A glutamine projects from a helix of the target, a HEPN domain-containing protein from Larkinella, offering an amide that can both donate and accept hydrogen bonds. The binder facing it is an antibody Fv. Every structure and change in binding described here comes from a computer model judging predicted interfaces, and none is measured.

The target sequence: MFESIRSYFRLNRLAKAIYEAQQNQYPTFVQAAQACHKLIRKTRKDYSIVKHQQDEVYWVVRAKSAKALAQEGHTIL

The starting Fv: VH: EVQLQQSGAELVRPGASVKLSCTASGFTITNKYMHWVKQRPEQGLEWIGRIYAGNGKTEYDPSFQGKATITADTSSNTAYLELSSLTSEDTAVYYCTRLEVKPNNYKFYWGQGTSVTVSS VL: DIQMTQSPASLSASVGETVTITCRASGNIFKQLAWYQQKQGKSPQLLVYNANKLADGVPSRFSGSGSGTQYSLKINSLQPEDFGSYYCQHGLLMPPWTFGGGTKLEVK

Numbering runs sequentially along each chain. Binder residues are marked HC (heavy chain) or LC (light chain), and unmarked residues, such as that glutamine, Gln22, belong to the target. Each mutant is built from and compared with the template, the best design so far.

What happens with asparagine in place of HC Val101 and leucine in place of LC Gln32? The mutant underperforms badly in silico. Val101, in CDR-H3, rests on His52 and makes a backbone hydrogen bond to Asp55, while Gln32, in CDR-L1, touches Ala15 and Ile18 and hydrogen-bonds to Gln22. The mutant has no reliable pose, and either swap of polarity could be responsible.

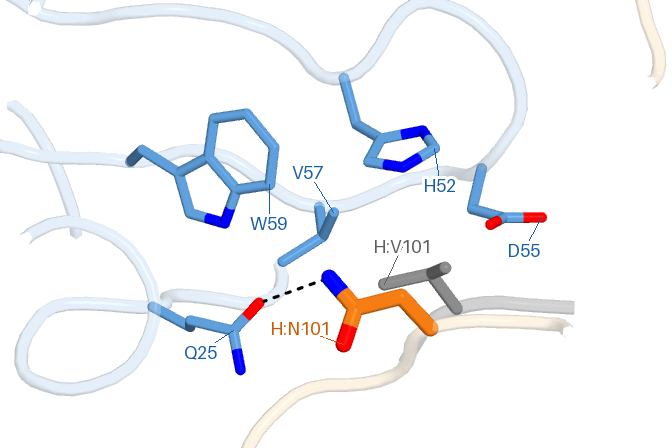
Asparagine in place of HC Val101 near His52 and Asp55, with the old side chain gray, the new one orange and target residues blue. These views use one predicted model apiece and draw its polar contacts as dashes; the text goes by what most predictions agree on, which may be fewer bonds.

How does the Fv fare with glycine in place of LC Phe30 and tyrosine in place of LC Asn50? It ranks far lower, with no dependable binding geometry. Glycine removes a ring that covers Asn12, Ala15, Lys16 and Tyr19, and tyrosine may be too large to reproduce Asn50's hydrogen bond to Gln22.

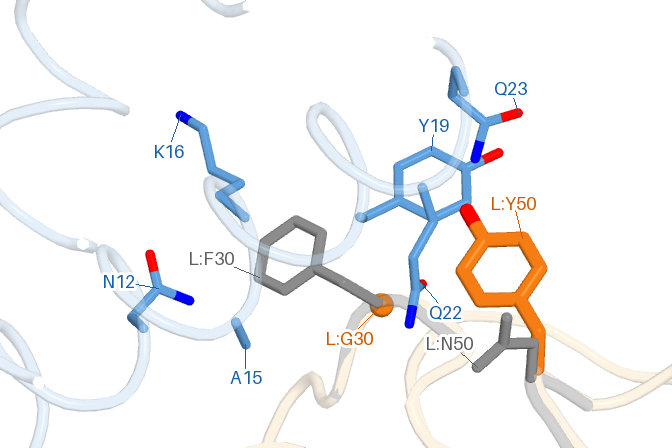
Glycine in place of LC Phe30 and tyrosine in place of LC Asn50, near Ala15, Tyr19 and Gln22.

What about asparagine in place of HC Lys32? Predicted affinity decreases sharply. This CDR-H1 lysine lies against Gln54. A shorter side chain might not reach, though the mutant's placement is too uncertain to tell.

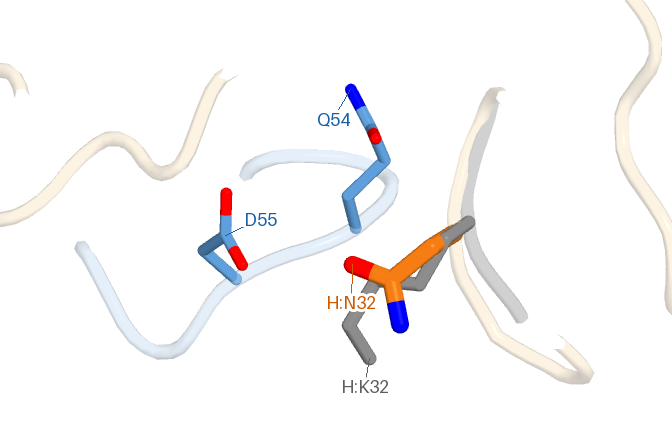
Asparagine in place of HC Lys32, near Gln54 and Asp55.

Next door, what does tyrosine in place of HC Asn31 do? It is expected to hurt greatly. Asn31 only grazes Gln53 and Gln54, so lost contacts hardly explain why the model can no longer settle on a pose.

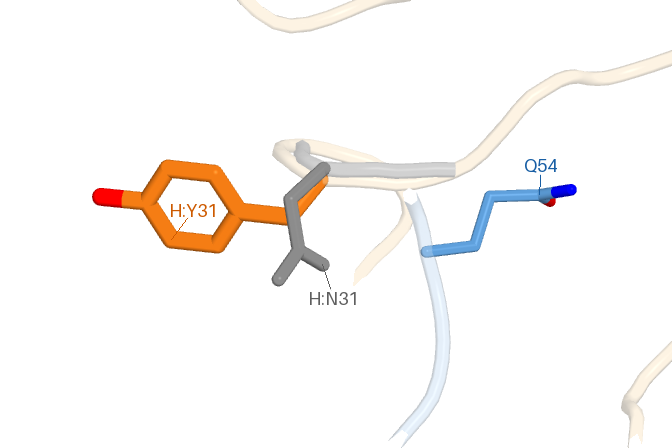
Tyrosine in place of HC Asn31, near Gln54.

And isoleucine in place of both HC Asn31 and HC Val101? The pair is predicted to be strongly deleterious. One mutation puts a hydrophobic group by Gln53 and Gln54, and the other enlarges the side chain on His52. With no trustworthy complex, their effects cannot be separated.

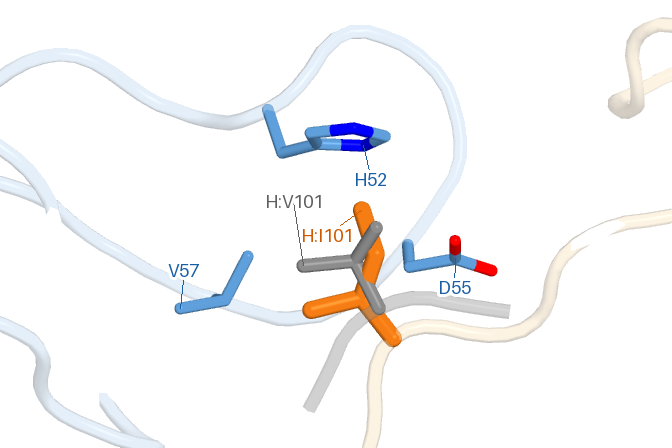
Isoleucine in place of HC Val101, near His52, Asp55 and Val57.

What follows from methionine in place of LC Leu93? It is predicted to be neutral, and the template stays. This CDR-L3 position keeps its contact with Ile18 and now also reaches Trp59, so an extra contact need not improve a design.

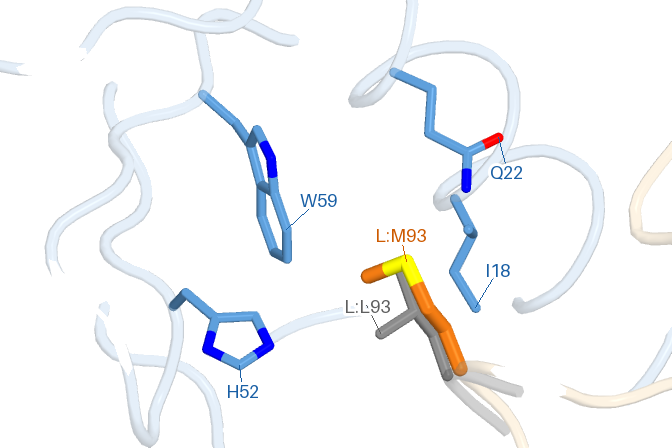
Methionine in place of LC Leu93, near Ile18 and Trp59.

What is the effect of tyrosine in place of HC Lys32 with phenylalanine in place of HC Pro103? The mutant ranks much lower. Tyrosine still meets Gln54, and phenylalanine keeps proline's contacts with Gln25, Tyr26 and Pro27 but loses Val57. Proline may also hold CDR-H3 in shape, although neither mutation is tested alone.

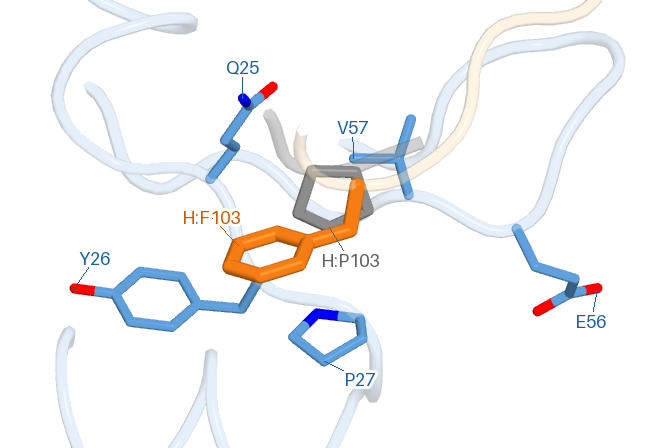
Phenylalanine in place of HC Pro103, near Gln25, Tyr26, Pro27 and Val57.

How do valine in place of LC Gln32 and leucine in place of LC Asn50 compare with the template? They underperform heavily in silico, leaving no credible pose. Both original amides hydrogen-bond to Gln22 and neither new side chain can, which plausibly leaves that glutamine short of partners.

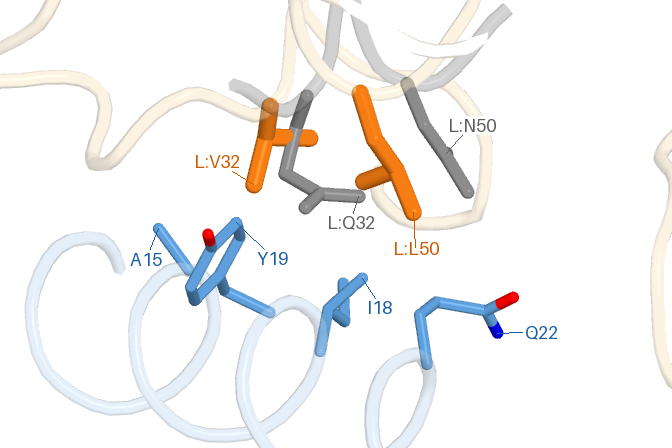
Valine in place of LC Gln32 and leucine in place of LC Asn50, near Ile18, Tyr19 and Gln22.

What comes of proline in place of HC Arg98? Predicted affinity drops steeply, and the docking becomes uncertain. Arginine forms a salt bridge with Asp55. Proline cannot, and may also distort the base of CDR-H3.

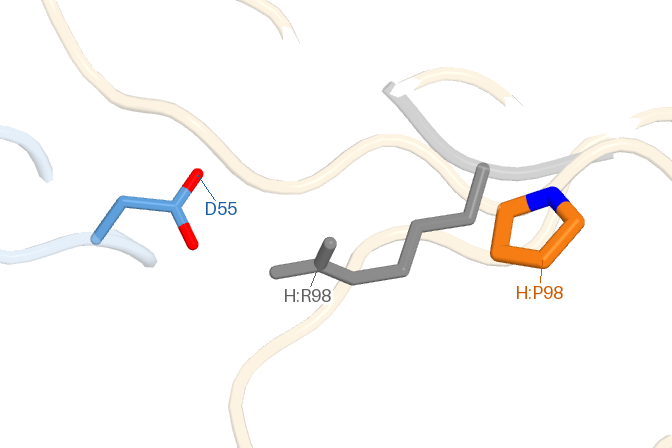
Proline in place of HC Arg98, near Asp55.

What does tryptophan in place of LC Pro95 do? The mutant outperforms the template in silico and replaces it. Proline only brushes Glu72, whereas tryptophan hydrogen-bonds to it, lies against Arg10 and makes a backbone hydrogen bond to that arginine. The indole seems well suited here, pairing a donor for the carboxylate with a broad face for arginine's long side chain.

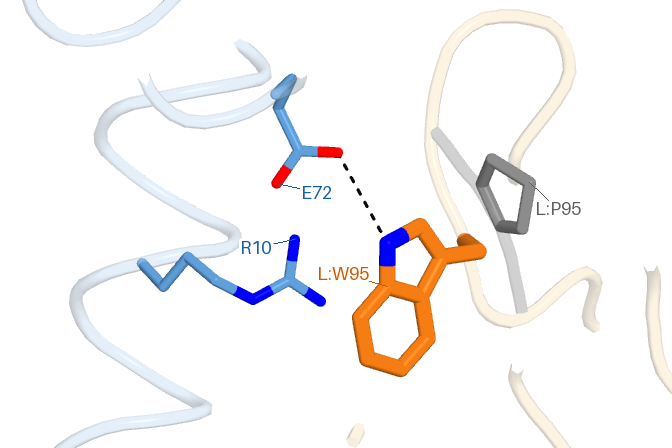
Tryptophan in place of LC Pro95, near Arg10 and Glu72.

How about isoleucine in place of HC Val101 with leucine in place of LC Met94? Predicted affinity increases, and both mutations enter the template. Isoleucine keeps the His52 contact and the backbone bond to Asp55, and adds packing against Asp55 and Val57. Leucine covers the same hydrophobic patch as methionine: Leu11, Leu14, Ala15 and Ile18. Either could supply the gain, but the result suggests that the HC Asn31 mutation was the trouble in the earlier isoleucine pair.

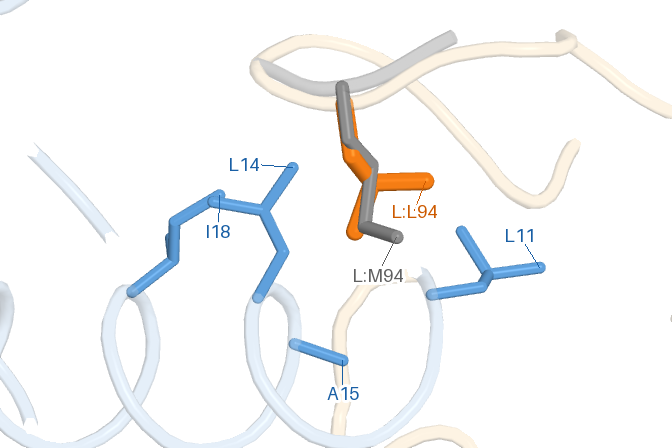
Leucine in place of LC Met94, near Leu11, Leu14, Ala15 and Ile18.

What happens with methionine in place of LC Gln32? It is expected to hurt severely. Methionine still touches Ala15 and Ile18 but gives up the hydrogen bond to Gln22. LC Leu94 also loses Leu11, and LC Trp95 its backbone bond to Arg10. As the two side chains are similar in length, the amide is probably what matters.

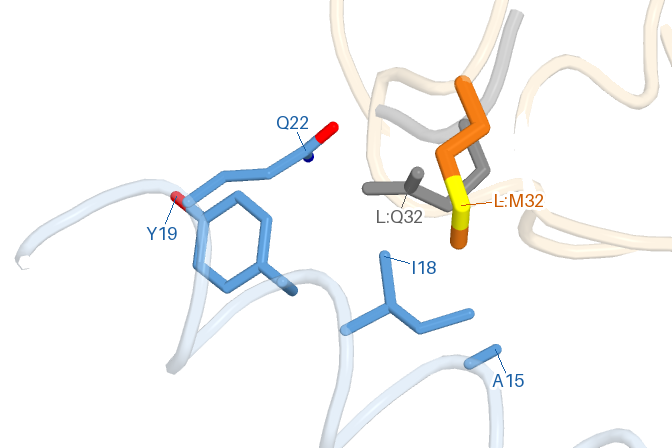
Methionine in place of LC Gln32, near Ala15, Ile18 and Gln22.

Where do tyrosine in place of HC Glu100 and isoleucine in place of LC Leu94 leave the design? It ranks lower. Tyrosine rests on Asp55 and removes a nearby like charge, which looks attractive. However, isoleucine, branching closer to the backbone, misses Leu11, and the salt bridge from HC Arg50 to Glu72 disappears. These losses may outweigh any relief of repulsion.

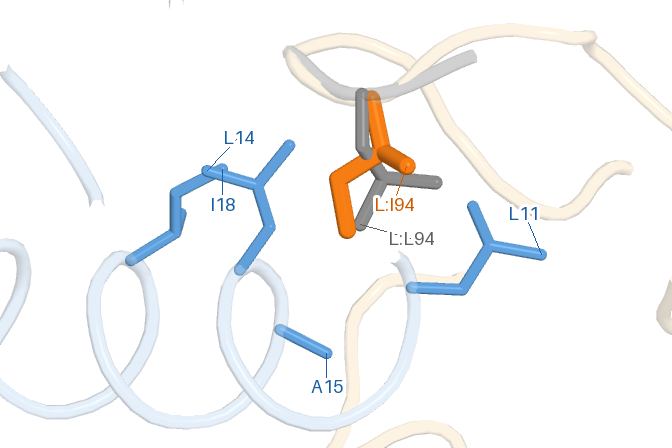
Isoleucine in place of LC Leu94, near Leu11, Leu14, Ala15 and Ile18.

What of arginine in place of HC Lys102 and valine in place of LC Phe30? Predicted affinity is essentially unchanged, so neither is kept. Both basic residues merely skim Val57. Valine retains the ring's current contacts with Ala15, Lys16 and Tyr19, suggesting that a smaller hydrophobic group can serve.

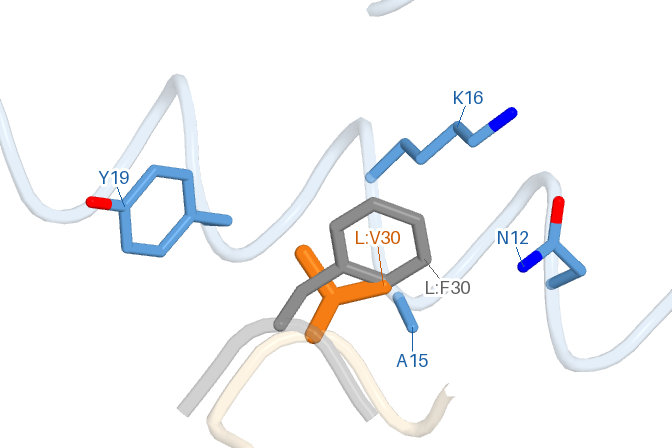
Valine in place of LC Phe30, near Ala15, Lys16 and Tyr19.

How does the design respond to methionine in place of HC Phe108 and threonine in place of LC Asn50? The pair is predicted to be beneficial and joins the template. Threonine, in CDR-L2, preserves the hydrogen bond to Gln22 while packing against it and Tyr19, as suits a side chain with both a hydroxyl and a methyl. LC Lys31 gains a hydrogen bond to Tyr19 as LC Phe30 leaves that ring, and HC Tyr52 takes over from HC Tyr33 against Gln53. Neither residue at HC 108 steadily touches the target, so threonine is the likelier cause, though an indirect effect remains possible.

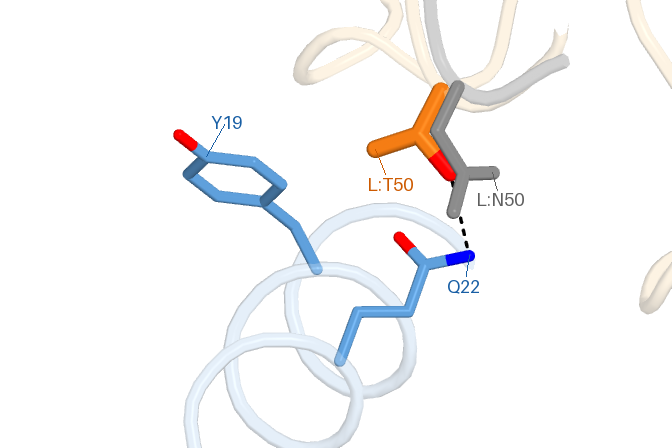
Threonine in place of LC Asn50, near Tyr19 and Gln22.

What does leucine in place of LC Gln32 do on its own? It ranks far lower. Leucine adds Tyr19 to the Ala15 and Ile18 contacts, and HC Tyr106 now packs against Gln22. Yet this position's hydrogen bond to Gln22 is gone, as is that from LC Lys31 to Tyr19. More packing apparently cannot replace them.

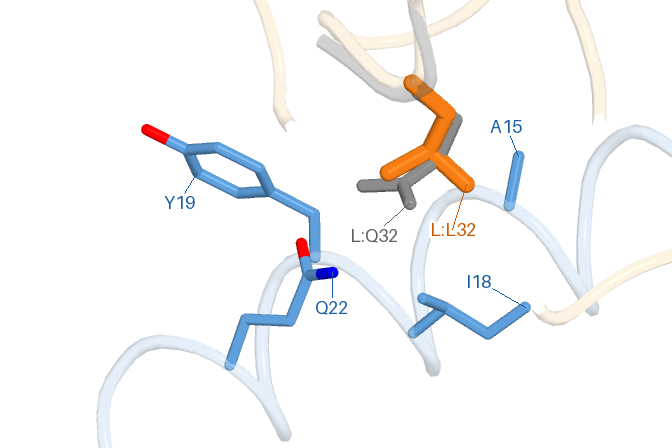
Leucine in place of LC Gln32, near Ala15, Ile18, Tyr19 and Gln22.

What about asparagine in place of HC Lys32 with glutamate in place of LC Phe30? The combination is expected to hurt badly and yields no convincing pose. Glutamate puts a charge where the ring lies on Asn12, Ala15 and Lys16. Its effect is unclear, since the asparagine facing Gln54 was already strongly deleterious by itself in silico.

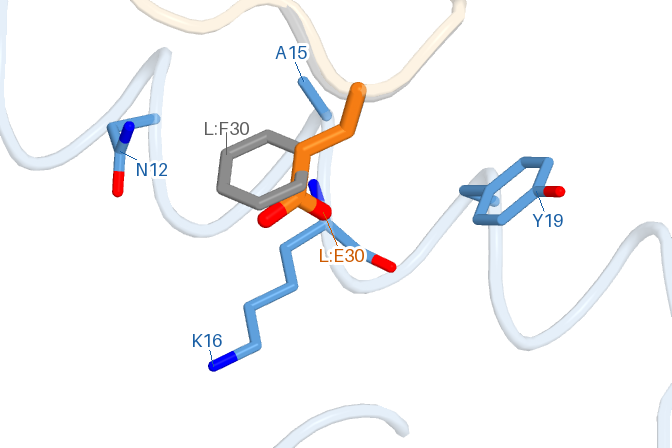
Glutamate in place of LC Phe30, near Asn12, Ala15 and Lys16.

What results from threonine in place of HC Tyr52? It is predicted to be neutral and is not adopted. This CDR-H2 position nearly loses touch with Gln53, but neighbors may compensate. HC Asn31 makes a backbone hydrogen bond to Gln53, while HC Tyr33 shifts its packing from Gln54 to Gln53 and bonds to the backbone of Glu72.

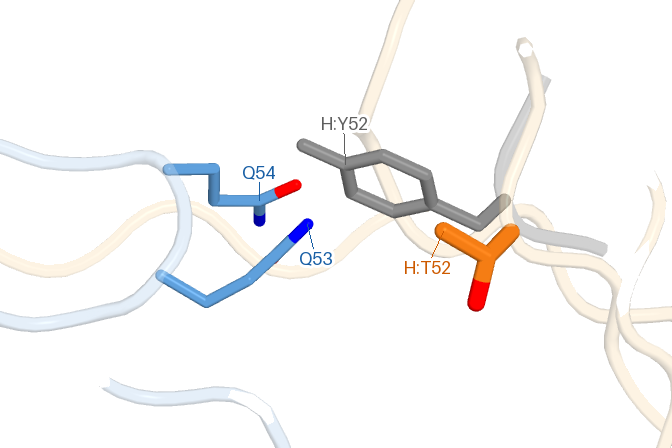
Threonine in place of HC Tyr52, near Gln53 and Gln54.

The best design carries HC Ile101 and Met108 with LC Thr50, Leu94 and Trp95. It far outperforms the starting Fv in silico, and its interface is confidently predicted.

Its sequence: VH: EVQLQQSGAELVRPGASVKLSCTASGFTITNKYMHWVKQRPEQGLEWIGRIYAGNGKTEYDPSFQGKATITADTSSNTAYLELSSLTSEDTAVYYCTRLEIKPNNYKMYWGQGTSVTVSS VL: DIQMTQSPASLSASVGETVTITCRASGNIFKQLAWYQQKQGKSPQLLVYTANKLADGVPSRFSGSGSGTQYSLKINSLQPEDFGSYYCQHGLLLWPWTFGGGTKLEVK

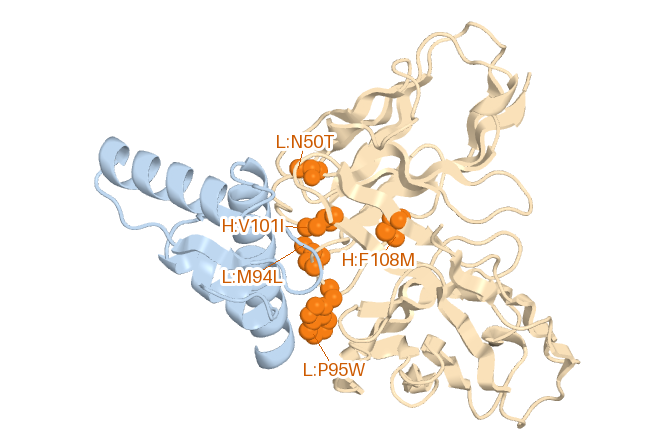
The whole final complex, with the target pale blue, the binder pale orange and side chains that differ from the start as orange spheres.

For this target, the predictions favor hydrogen-bonding partners around Gln22: glutamine at LC 32 above all, accompanied by threonine at LC 50 and tyrosine at HC 106. They favor hydrophobic side chains at LC 30, 93 and 94 along the helical face from Leu11 to Tyr19, and tryptophan at LC 95 by Arg10 and Glu72. On the heavy chain, the preferred design keeps arginines at HC 98 and 50 opposite Asp55 and Glu72, lysine at HC 32 against Gln54, isoleucine at HC 101 against His52 and Val57, and proline at HC 103 against Gln25 through Pro27. HC 52 and 102 appear more forgiving. The predictions argue against a nonpolar side chain at LC 32, a bulky or hydrophobic one at HC 31, asparagine at HC 32 and proline at HC 98.